# Designing a minibinder against a Spo0A homolog

The target is a stage 0 sporulation protein A (Spo0A) homolog from Eubacteriales, possibly a single domain of the full protein. The binding site spans two helices, the strand between them and nearby loops, mixing hydrophobic side chains with polar groups and exposed backbone.

Target sequence: MRNIIIISKNDELKRQLTSILTCTGYPHIYSSYDCMKTLSLVYRLNPKLIIIDMELPSIIFNDLLKLFSQPMKKIMLFIAPHSDVDANILILIKKGYSHFVIHPITEQLLINQVKEIMDQDNS

Starting binder, a 66-residue helical hairpin: MSREERRRELERELDMLYIMYLIVVSRIKRVIERGEEGSREYRTLVRDLRRIFDRQREAARELQRL

Backbone model:
């Protein structure tokens, strides 16, 4: 089962992502922005994709990143404001993350990244 | 050009930009692994990534207007 966790407080973003993903054939979507709930979901679901909103408050965002091991960096997709391109995205690339979509989100950009992640052999 | 034709053109451009994105991110990672974050190569790659994101944003905005 290809479970997806969306980590965001932004209801409009969550609706947009859910609509695109469901229409593309990824209907098993769960959401959280809380560290304890997120940890529980990760343990229970063994997700194939985690989408995280970079506009979360920095304390919450940084605490969430501490939960994720090196192998989990391969399944992380970040949704970023364009203003983060030069600073925050480079910091994450240095930490080993590879998958970023900037606003405004298009189906094409999102699905290119999602397919890349979902088609990986995570053995 | 019709709206449908323009949409297809923008979607092809987004696919090309994604390929460029993969290449640039991979190269940035290799430069970082070599400890060359002060190099001209690194600065060029960062500029290229910024240009890719800028063009992605403009294409996305146009698609929303179609």
């Amino acid at each position: 089962m290809r479970n997806i966790i969306i980590i965001s407080k932004n209801d409009e973003l969550k609706r947009q992502l859910t609509s695109i993903l469901t229409c593309t054939g990824y209907p098993h979507i769960y959401s959280s922005y809380d560290c304890m709930k997120t940890l529980s979901l990760v343990y229970r679901l063994n997700p194939k994709l985690i989408i995280i909103d970079m506009e979360l408050p920095s304390i919450i965002f940084n605490d969430l990143l501490k939960l994720f091991s090196q192998p989990m960096k391969k399944i992380m997709l970040f949704i970023a404001p364009h203003s983060d391109v030069d600073a925050n995205i480079l910091i994450l690339i240095k930490k080993g993350y590879s998958h970023f979509v900037i606003h405004p989100i298009t189906e094409q950009l999102l699905i290119n990244q999602v397919k890349e992640i979902m088609d990986q052999d995570n053995s | 050009m019709s709206r449908e034709e323009r949409r297809r053109e923008l979607e092809r451009e987004l696919d090309m930009l994604y390929i460029m994105y993969l290449i640039v991110v991979s190269r940035i990672k290799r430069v970082i692994e070599r400890g060359e974050e002060g190099s001209r190569e690194y600065r060029t790659l960062v500029r290229d990534l910024r240009r890719i994101f800028d063009r992605q944003r403009e294409a996305a905005r146009e698609l929303q207007r179609l």

All structures and effects here are computed by comparing predicted interfaces, and none is measured. Below, residues numbered up to 66 belong to the binder, and those from 80 upward to the target. The starting binder serves as the first lead.

## 1. Positions 11, 29 and 63

This design has isoleucine in place of Glu11, asparagine in place of Lys29 and glutamate in place of Leu63. Glu11 rests against target Gln108, Lys29 hydrogen-bonds to Ser98 and the Gly96 backbone, and Leu63 grazes Thr106.

The variant should bind less tightly than the current lead. Positions 11 and 63 keep their contacts, but Asn29 only brushes Ile93, probably being too short to reach lysine's partners.

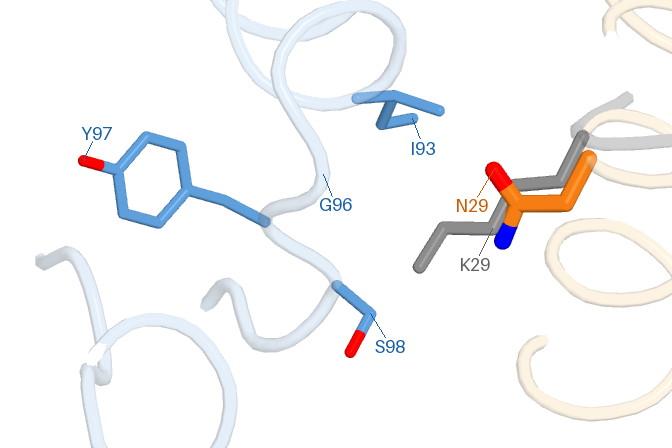
Asparagine (orange) in place of Lys29 (gray), with target Ile93, Gly96, Tyr97 and Ser98 in blue. The close-ups each come from a single predicted structure, whose polar contacts are dashed; some don't hold up in repeat predictions, and the text doesn't count them.

## 2. Positions 11, 42 and 46

Tyrosine goes in place of Glu11, phenylalanine in place of Tyr42 and leucine in place of Val46. The old residues meet target Gln108, Leu90 and Lys94 (faintly), and Leu90, respectively.

Flag on this trio: a predicted loss of affinity. Tyr11 adds a backbone hydrogen bond to Gln108 and Leu46 still meets Leu90, but Phe42 finds no steady partner. Lost polar links elsewhere, including Glu37's salt bridge to Lys94, may outweigh the gain.

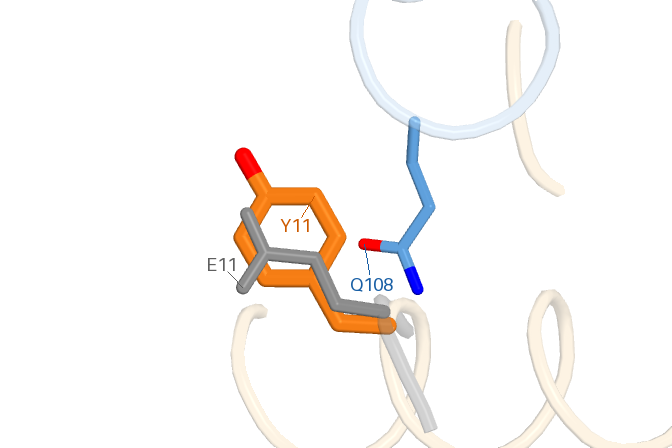
Tyrosine in place of Glu11, beside target Gln108.

## 3. Positions 32, 57 and 63

The mutations are valine in place of Ile32, tyrosine in place of Arg57 and methionine in place of Leu63. Ile32 contacts target Lys94, Arg57 lies against His82 and Pro104, and Leu63 skims Thr106.

All told, the variant is predicted to bind more strongly, and it becomes the current lead with all three mutations. Tyr57 keeps arginine's partners, Val32 and Met63 touch only lightly, and Phe53 gains Phe100. An aromatic ring plausibly suits the histidine and proline rings, though its contribution is not isolated.

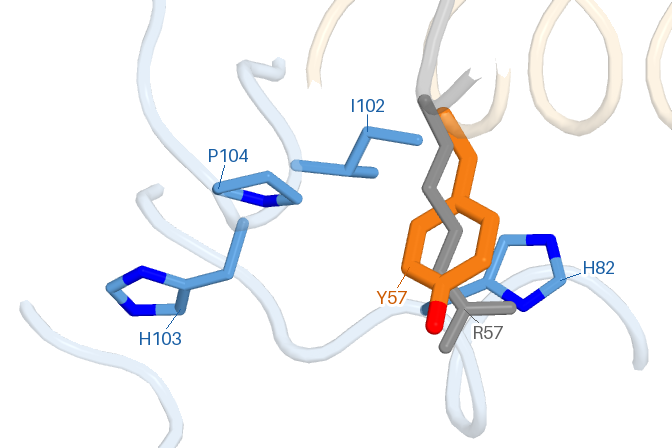
Tyrosine in place of Arg57, with target His82, Ile102, His103 and Pro104.

## 4. Positions 11, 21 and 25

Here aspartate stands in place of Glu11, arginine in place of Tyr21 and serine in place of Val25. Glu11 meets target Gln108 and Val25 meets Ile93, while Tyr21 hydrogen-bonds to Gln113 and the backbone of Ser98 and Phe100.

This design should bind less tightly than the current lead. Arg21 loses the Phe100 bond and the ring's packing against Gln113. Asp11 and Ser25 keep their neighbors, although serine is probably a poorer match for hydrophobic Ile93.

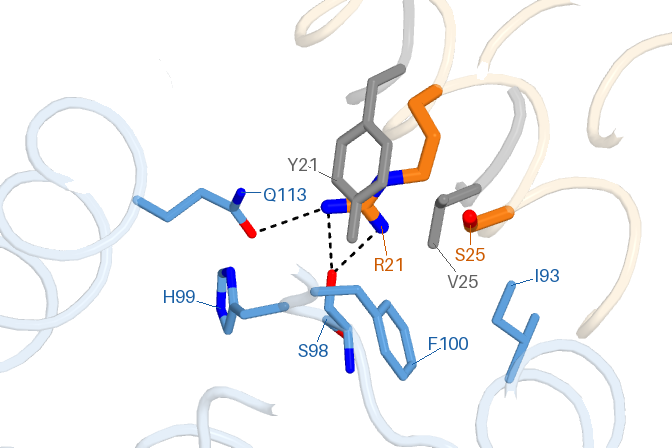
Arginine in place of Tyr21 and serine in place of Val25, with target Ile93, Ser98, Phe100 and Gln113.

## 5. Positions 22, 29 and 53

This design carries lysine in place of Leu22, asparagine in place of Lys29 and tyrosine in place of Phe53. Leu22 grazes target Glu116, Lys29 bonds to Gly96 and Ser98, and Phe53 sits among Val85, Ile89, Phe100 and Ile102.

Flag on these mutations: a large predicted affinity loss. Lys22 remains marginal, Asn29 again forfeits lysine's bonds, and Tyr53 loses Phe100. Putting a hydroxyl into this hydrophobic patch may add to the cost.

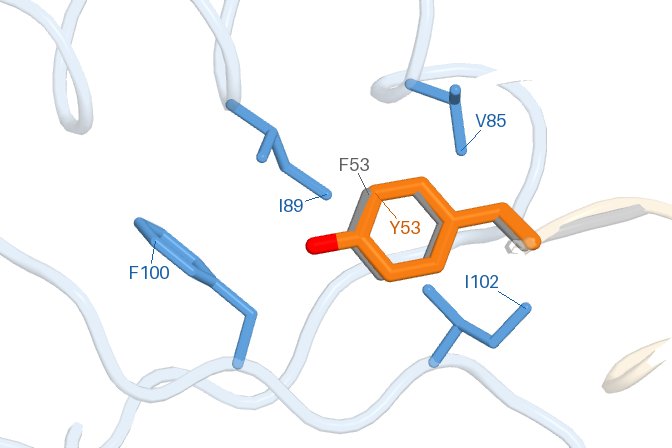
Tyrosine in place of Phe53, among target Val85, Ile89, Phe100 and Ile102.

## 6. Positions 11, 18 and 21

Asparagine goes in place of Glu11, glutamate in place of Tyr18 and arginine in place of Tyr21. Glu11 touches target Gln108, Tyr18 covers and hydrogen-bonds to Asn112 and Gln113, and Tyr21 links Ser98, Phe100 and Gln113.

All told, predicted binding is far weaker. Asn11 keeps its contact, but Arg21 again misses Phe100. Glu18 gives up Asn112 and brings negative charge close to Glu116, which likely repels it.

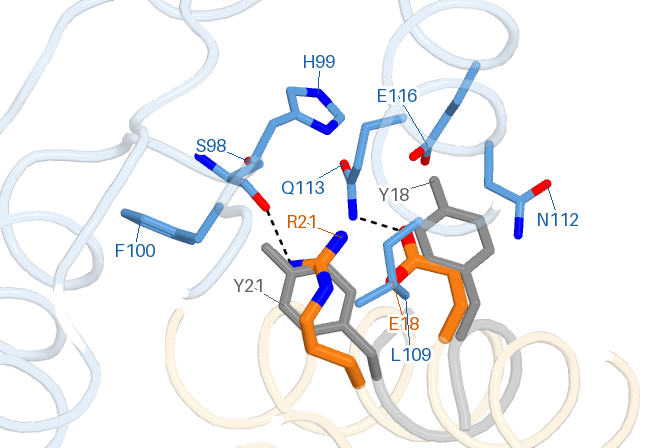
Glutamate in place of Tyr18 and arginine in place of Tyr21, with target Ser98, Phe100, Asn112, Gln113 and Glu116.

## 7. Positions 11, 42 and 56

The mutations are lysine in place of Glu11, glutamate in place of Tyr42 and methionine in place of Gln56. Glu11 meets target Gln108, Tyr42 brushes Leu90 and Lys94, and Gln56 contacts Leu109.

The variant should bind about as well as the current lead, which is retained. Lys11 and Met56 keep the same partners, and Glu42 forms a salt bridge with Lys94. These positions may be tolerant, or small gains and losses may cancel.

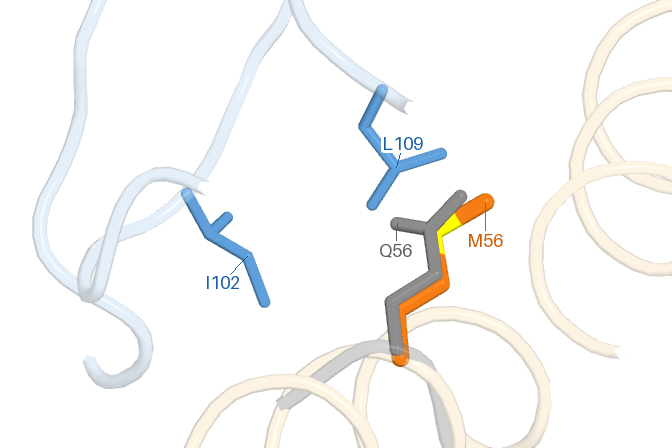
Methionine in place of Gln56, near target Ile102 and Leu109.

## 8. Positions 37, 54 and 61

This design has aspartate in place of Glu37, glutamate in place of Asp54 and tyrosine in place of Arg61. Glu37 pairs with target Lys94, Asp54 hydrogen-bonds to His82, and Arg61 lies against Pro104.

Flag on this set: lower expected affinity. Both acids keep their bonds, while Tyr61 hardly reaches Pro104, and Val25 and Lys29 slip off Ile93. The contacts single out no clear cause.

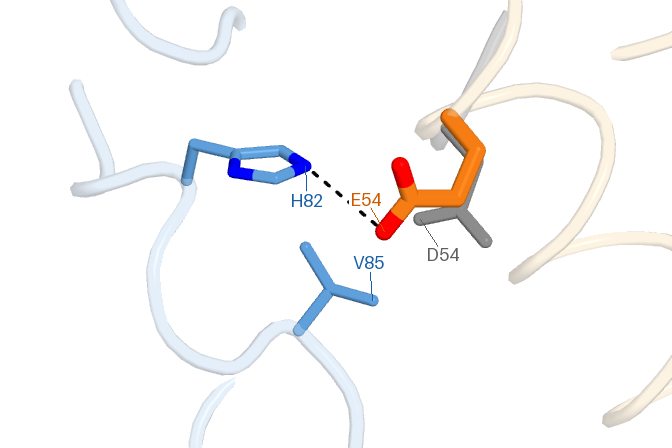
Glutamate in place of Asp54, near target His82 and Val85.

## 9. Positions 11, 53 and 56

Glutamine stands in place of Glu11, methionine in place of Phe53 and arginine in place of Gln56. The originals contact target Gln108, the hydrophobic patch around Ile89, and Leu109, respectively.

All told, the variant is expected to bind far more weakly. Its placement is too uncertain to read contacts from. Flexible methionine may fill the patch less well than a ring, and charged arginine may sit poorly beside Leu109.

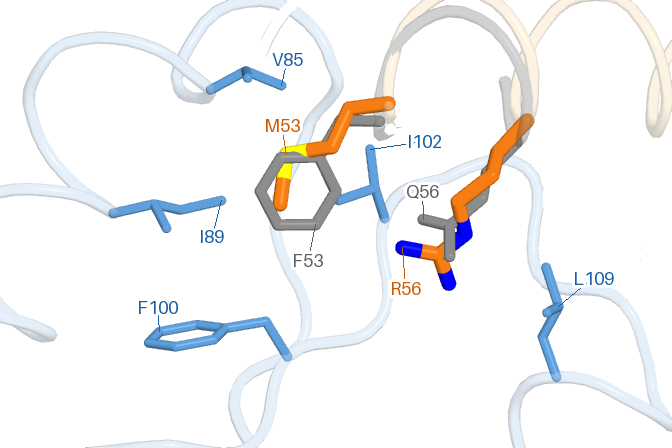
Methionine in place of Phe53 and arginine in place of Gln56, with target Val85, Ile89, Phe100, Ile102 and Leu109.

## 10. Positions 18, 25 and 60

Here methionine goes in place of Tyr18, histidine in place of Val25 and leucine in place of Ala60. Tyr18 covers target Asn112 and Gln113, Val25 meets Ile93, and Ala60 meets Pro104.

This design should bind far less tightly than the current lead. No reliable binding arrangement emerges, so any explanation is tentative: a ring is lost, and two small interface residues grow, perhaps beyond the available room.

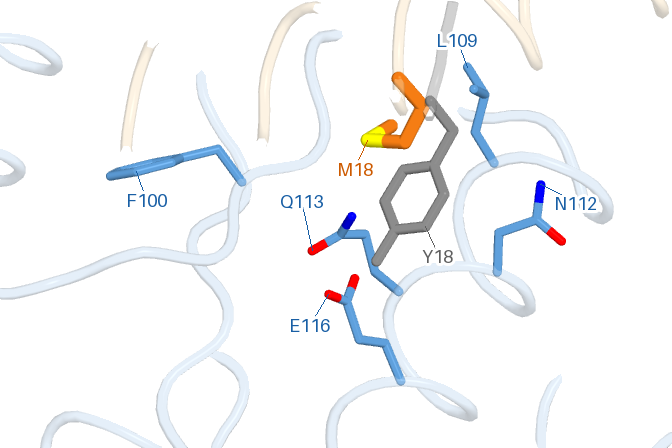
Methionine in place of Tyr18, near target Asn112, Gln113 and Glu116.

## 11. Positions 25, 57 and 61

The mutations are leucine in place of Val25, leucine in place of Tyr57 and isoleucine in place of Arg61. Val25 touches target Ile93, Tyr57 touches His82 and Pro104, and Arg61 also touches Pro104.

Flag on this trio: a steep predicted drop in affinity. Both leucines keep the old partners, with Leu25 adding Ser98, but Ile61 only skims Pro104. Shorter side chains may cover the proline less well, though the contact changes seem modest for such a drop.

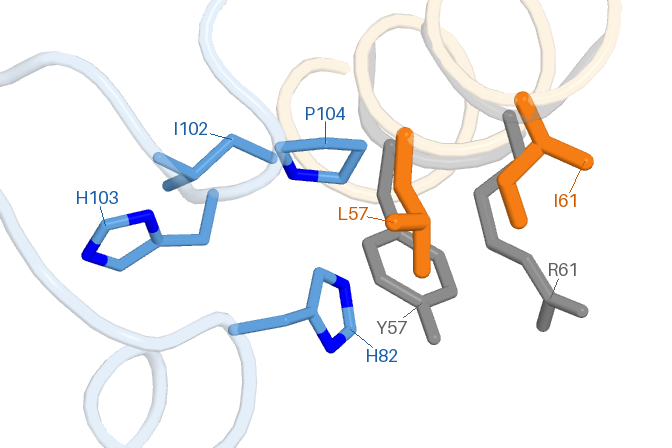
Leucine in place of Tyr57 and isoleucine in place of Arg61, with target His82, Ile102, His103 and Pro104.

## 12. Positions 11, 49 and 53

This design carries arginine in place of Glu11, asparagine in place of Leu49 and tyrosine in place of Phe53. Glu11 meets target Gln108, Leu49 grazes Ile93, and Phe53 occupies the hydrophobic patch.

All told, modelled binding is far weaker, and the binder cannot be placed with confidence. Two polar groups introduced near hydrophobic target surface are a plausible cause.

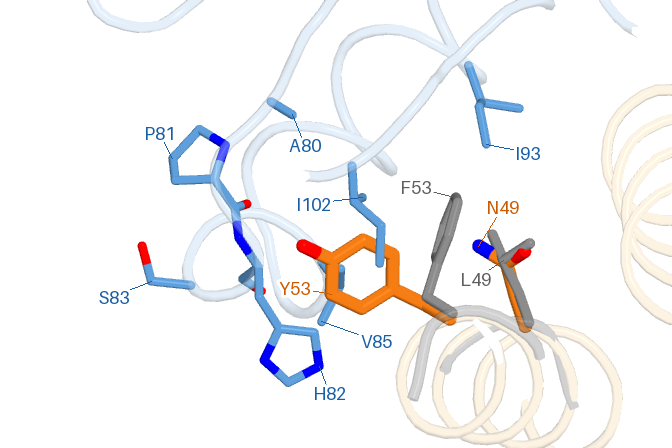
Tyrosine in place of Phe53 and asparagine in place of Leu49, overlaid on the current lead's pose, with target His82, Val85, Ile93 and Ile102.

## 13. Positions 22, 57 and 61

Tyrosine goes in place of Leu22, asparagine in place of Tyr57 and serine in place of Arg61. Leu22 brushes target Glu116, while Tyr57 and Arg61 share Pro104, with Tyr57 also against His82.

The variant should bind much less tightly than the current lead. Tyr22 gains hydrogen bonds to His99 and Gln113, but Asn57 makes only glancing contacts and Ser61 none that persist. Uncovering His82 and Pro104 probably costs more than the new bonds return.

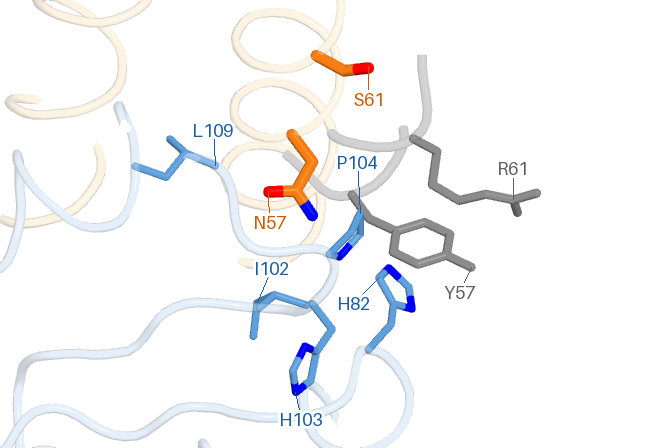
Asparagine in place of Tyr57 and serine in place of Arg61, with target His82, Ile102, His103, Pro104 and Leu109.

## 14. Positions 21, 29 and 37

Glutamine stands in place of Tyr21, serine in place of Lys29 and tyrosine in place of Glu37. The originals bond to the target: Tyr21 to Ser98, Phe100 and Gln113, Lys29 to Gly96 and Ser98, and Glu37 to Lys94.

Flag on these mutations: reduced predicted affinity. Gln21 keeps only the Phe100 bond, Ser29 merely grazes Ile93, and Tyr37 touches Lys94 without a salt bridge. The thinner polar network is the likely reason.

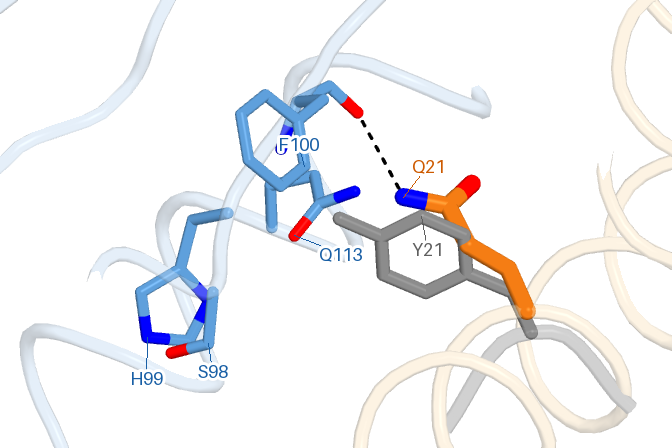
Glutamine in place of Tyr21, near target Ser98, His99, Phe100 and Gln113.

## 15. Positions 15, 18 and 19

This design has asparagine in place of Asp15, phenylalanine in place of Tyr18 and glutamate in place of Ile19. Asp15 hydrogen-bonds to target Gln108 and Asn112, Tyr18 bonds to Asn112 and Gln113, and Ile19 has no steady partner.

All told, the variant is predicted to bind more strongly, and all three mutations enter the current lead. Asn15 keeps both bonds, and Glu19 stays off the interface. Phe18 lies across Asn112, Gln113 and Glu116, suggesting that the ring matters more than the hydroxyl, although credit cannot be divided.

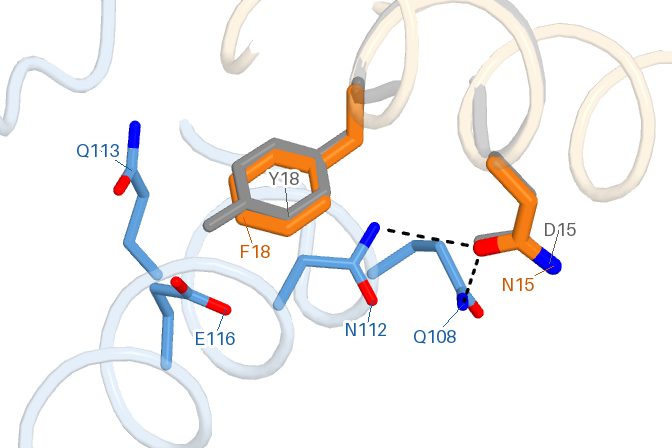
Phenylalanine in place of Tyr18 and asparagine in place of Asp15, with target Gln108, Asn112, Gln113 and Glu116.

## 16. Positions 14, 29 and 54

The mutations are asparagine in place of Leu14, glutamate in place of Lys29 and glutamate in place of Asp54. Leu14 contacts target Gln108 and Leu109, Lys29 bonds to Gly96 and Ser98, and Asp54 bonds to His82.

This design should bind far less tightly than the current lead. Glu54 keeps His82, and Asn14 bonds to Gln108 but leaves Leu109. Glu29 loses both of lysine's bonds, probably because a carboxylate cannot donate to them.

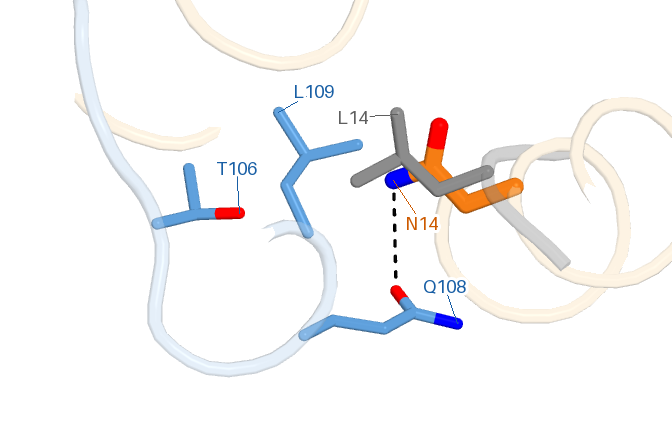
Asparagine in place of Leu14, near target Thr106, Gln108 and Leu109.

## 17. Positions 18, 37 and 46

Leucine goes in place of Phe18, aspartate in place of Glu37 and aspartate in place of Val46. Phe18 spans target Asn112, Gln113 and Glu116, Glu37 pairs with Lys94, and Val46 meets Leu90.

Flag on this set: a predicted affinity loss. Asp37 keeps the salt bridge, but Leu18 loses Gln113, as does Tyr21's hydrogen bond. The smaller side chain at 18 and Asp46's charge against hydrophobic Leu90 may both contribute.

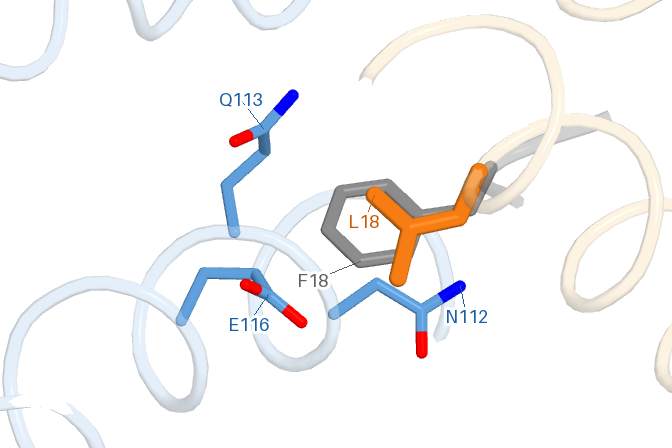
Leucine in place of Phe18, near target Asn112, Gln113 and Glu116.

## The final design and what the target wants

Design 15 is the best overall, with a confidently modelled interface and far stronger predicted binding than the start. It carries Asn15, Phe18, Glu19, Val32, Tyr57 and Met63.

Final sequence: MSREERRRELERELNMLFEMYLIVVSRIKRVVERGEEGSREYRTLVRDLRRIFDRQYEAAREMQRL

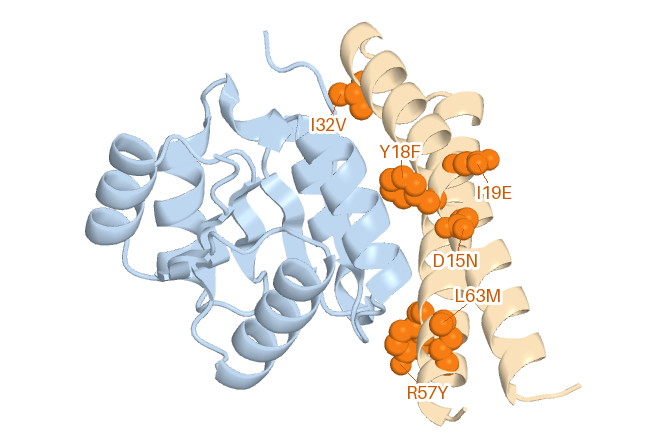
The final complex, with the target in pale blue, the binder in pale orange and side chains that differ from the start as orange spheres.

Because mutations always come in groups, these preferences are inferences. The predictions favor three aromatic contacts: Phe53 in the target's Val85, Ile89, Phe100 and Ile102 patch, Tyr57 against His82 and Pro104, and Phe18 across Asn112, Gln113 and Glu116. They also favor Tyr21 and Lys29, which hydrogen-bond to the target's exposed backbone from Gly96 to Phe100. Every design replacing either is predicted to bind more weakly.

In support, the favored interface keeps hydrophobic Leu14, Val25 and Val46 against target Leu109, Ile93 and Leu90, and Ala60 and Arg61 against Pro104. Asn15, Glu37, Arg50 and Asp54 supply polar links to Gln108 and Asn112, Lys94, Asp86 and His82, respectively.

The predictions disfavor tyrosine or methionine at binder position 53, negative charge at 18 near target Glu116, shorter side chains at 29, 57 and 61, and polar replacements facing hydrophobic surface. New hydrogen bonds at the margins do not appear to repay the loss of these central contacts.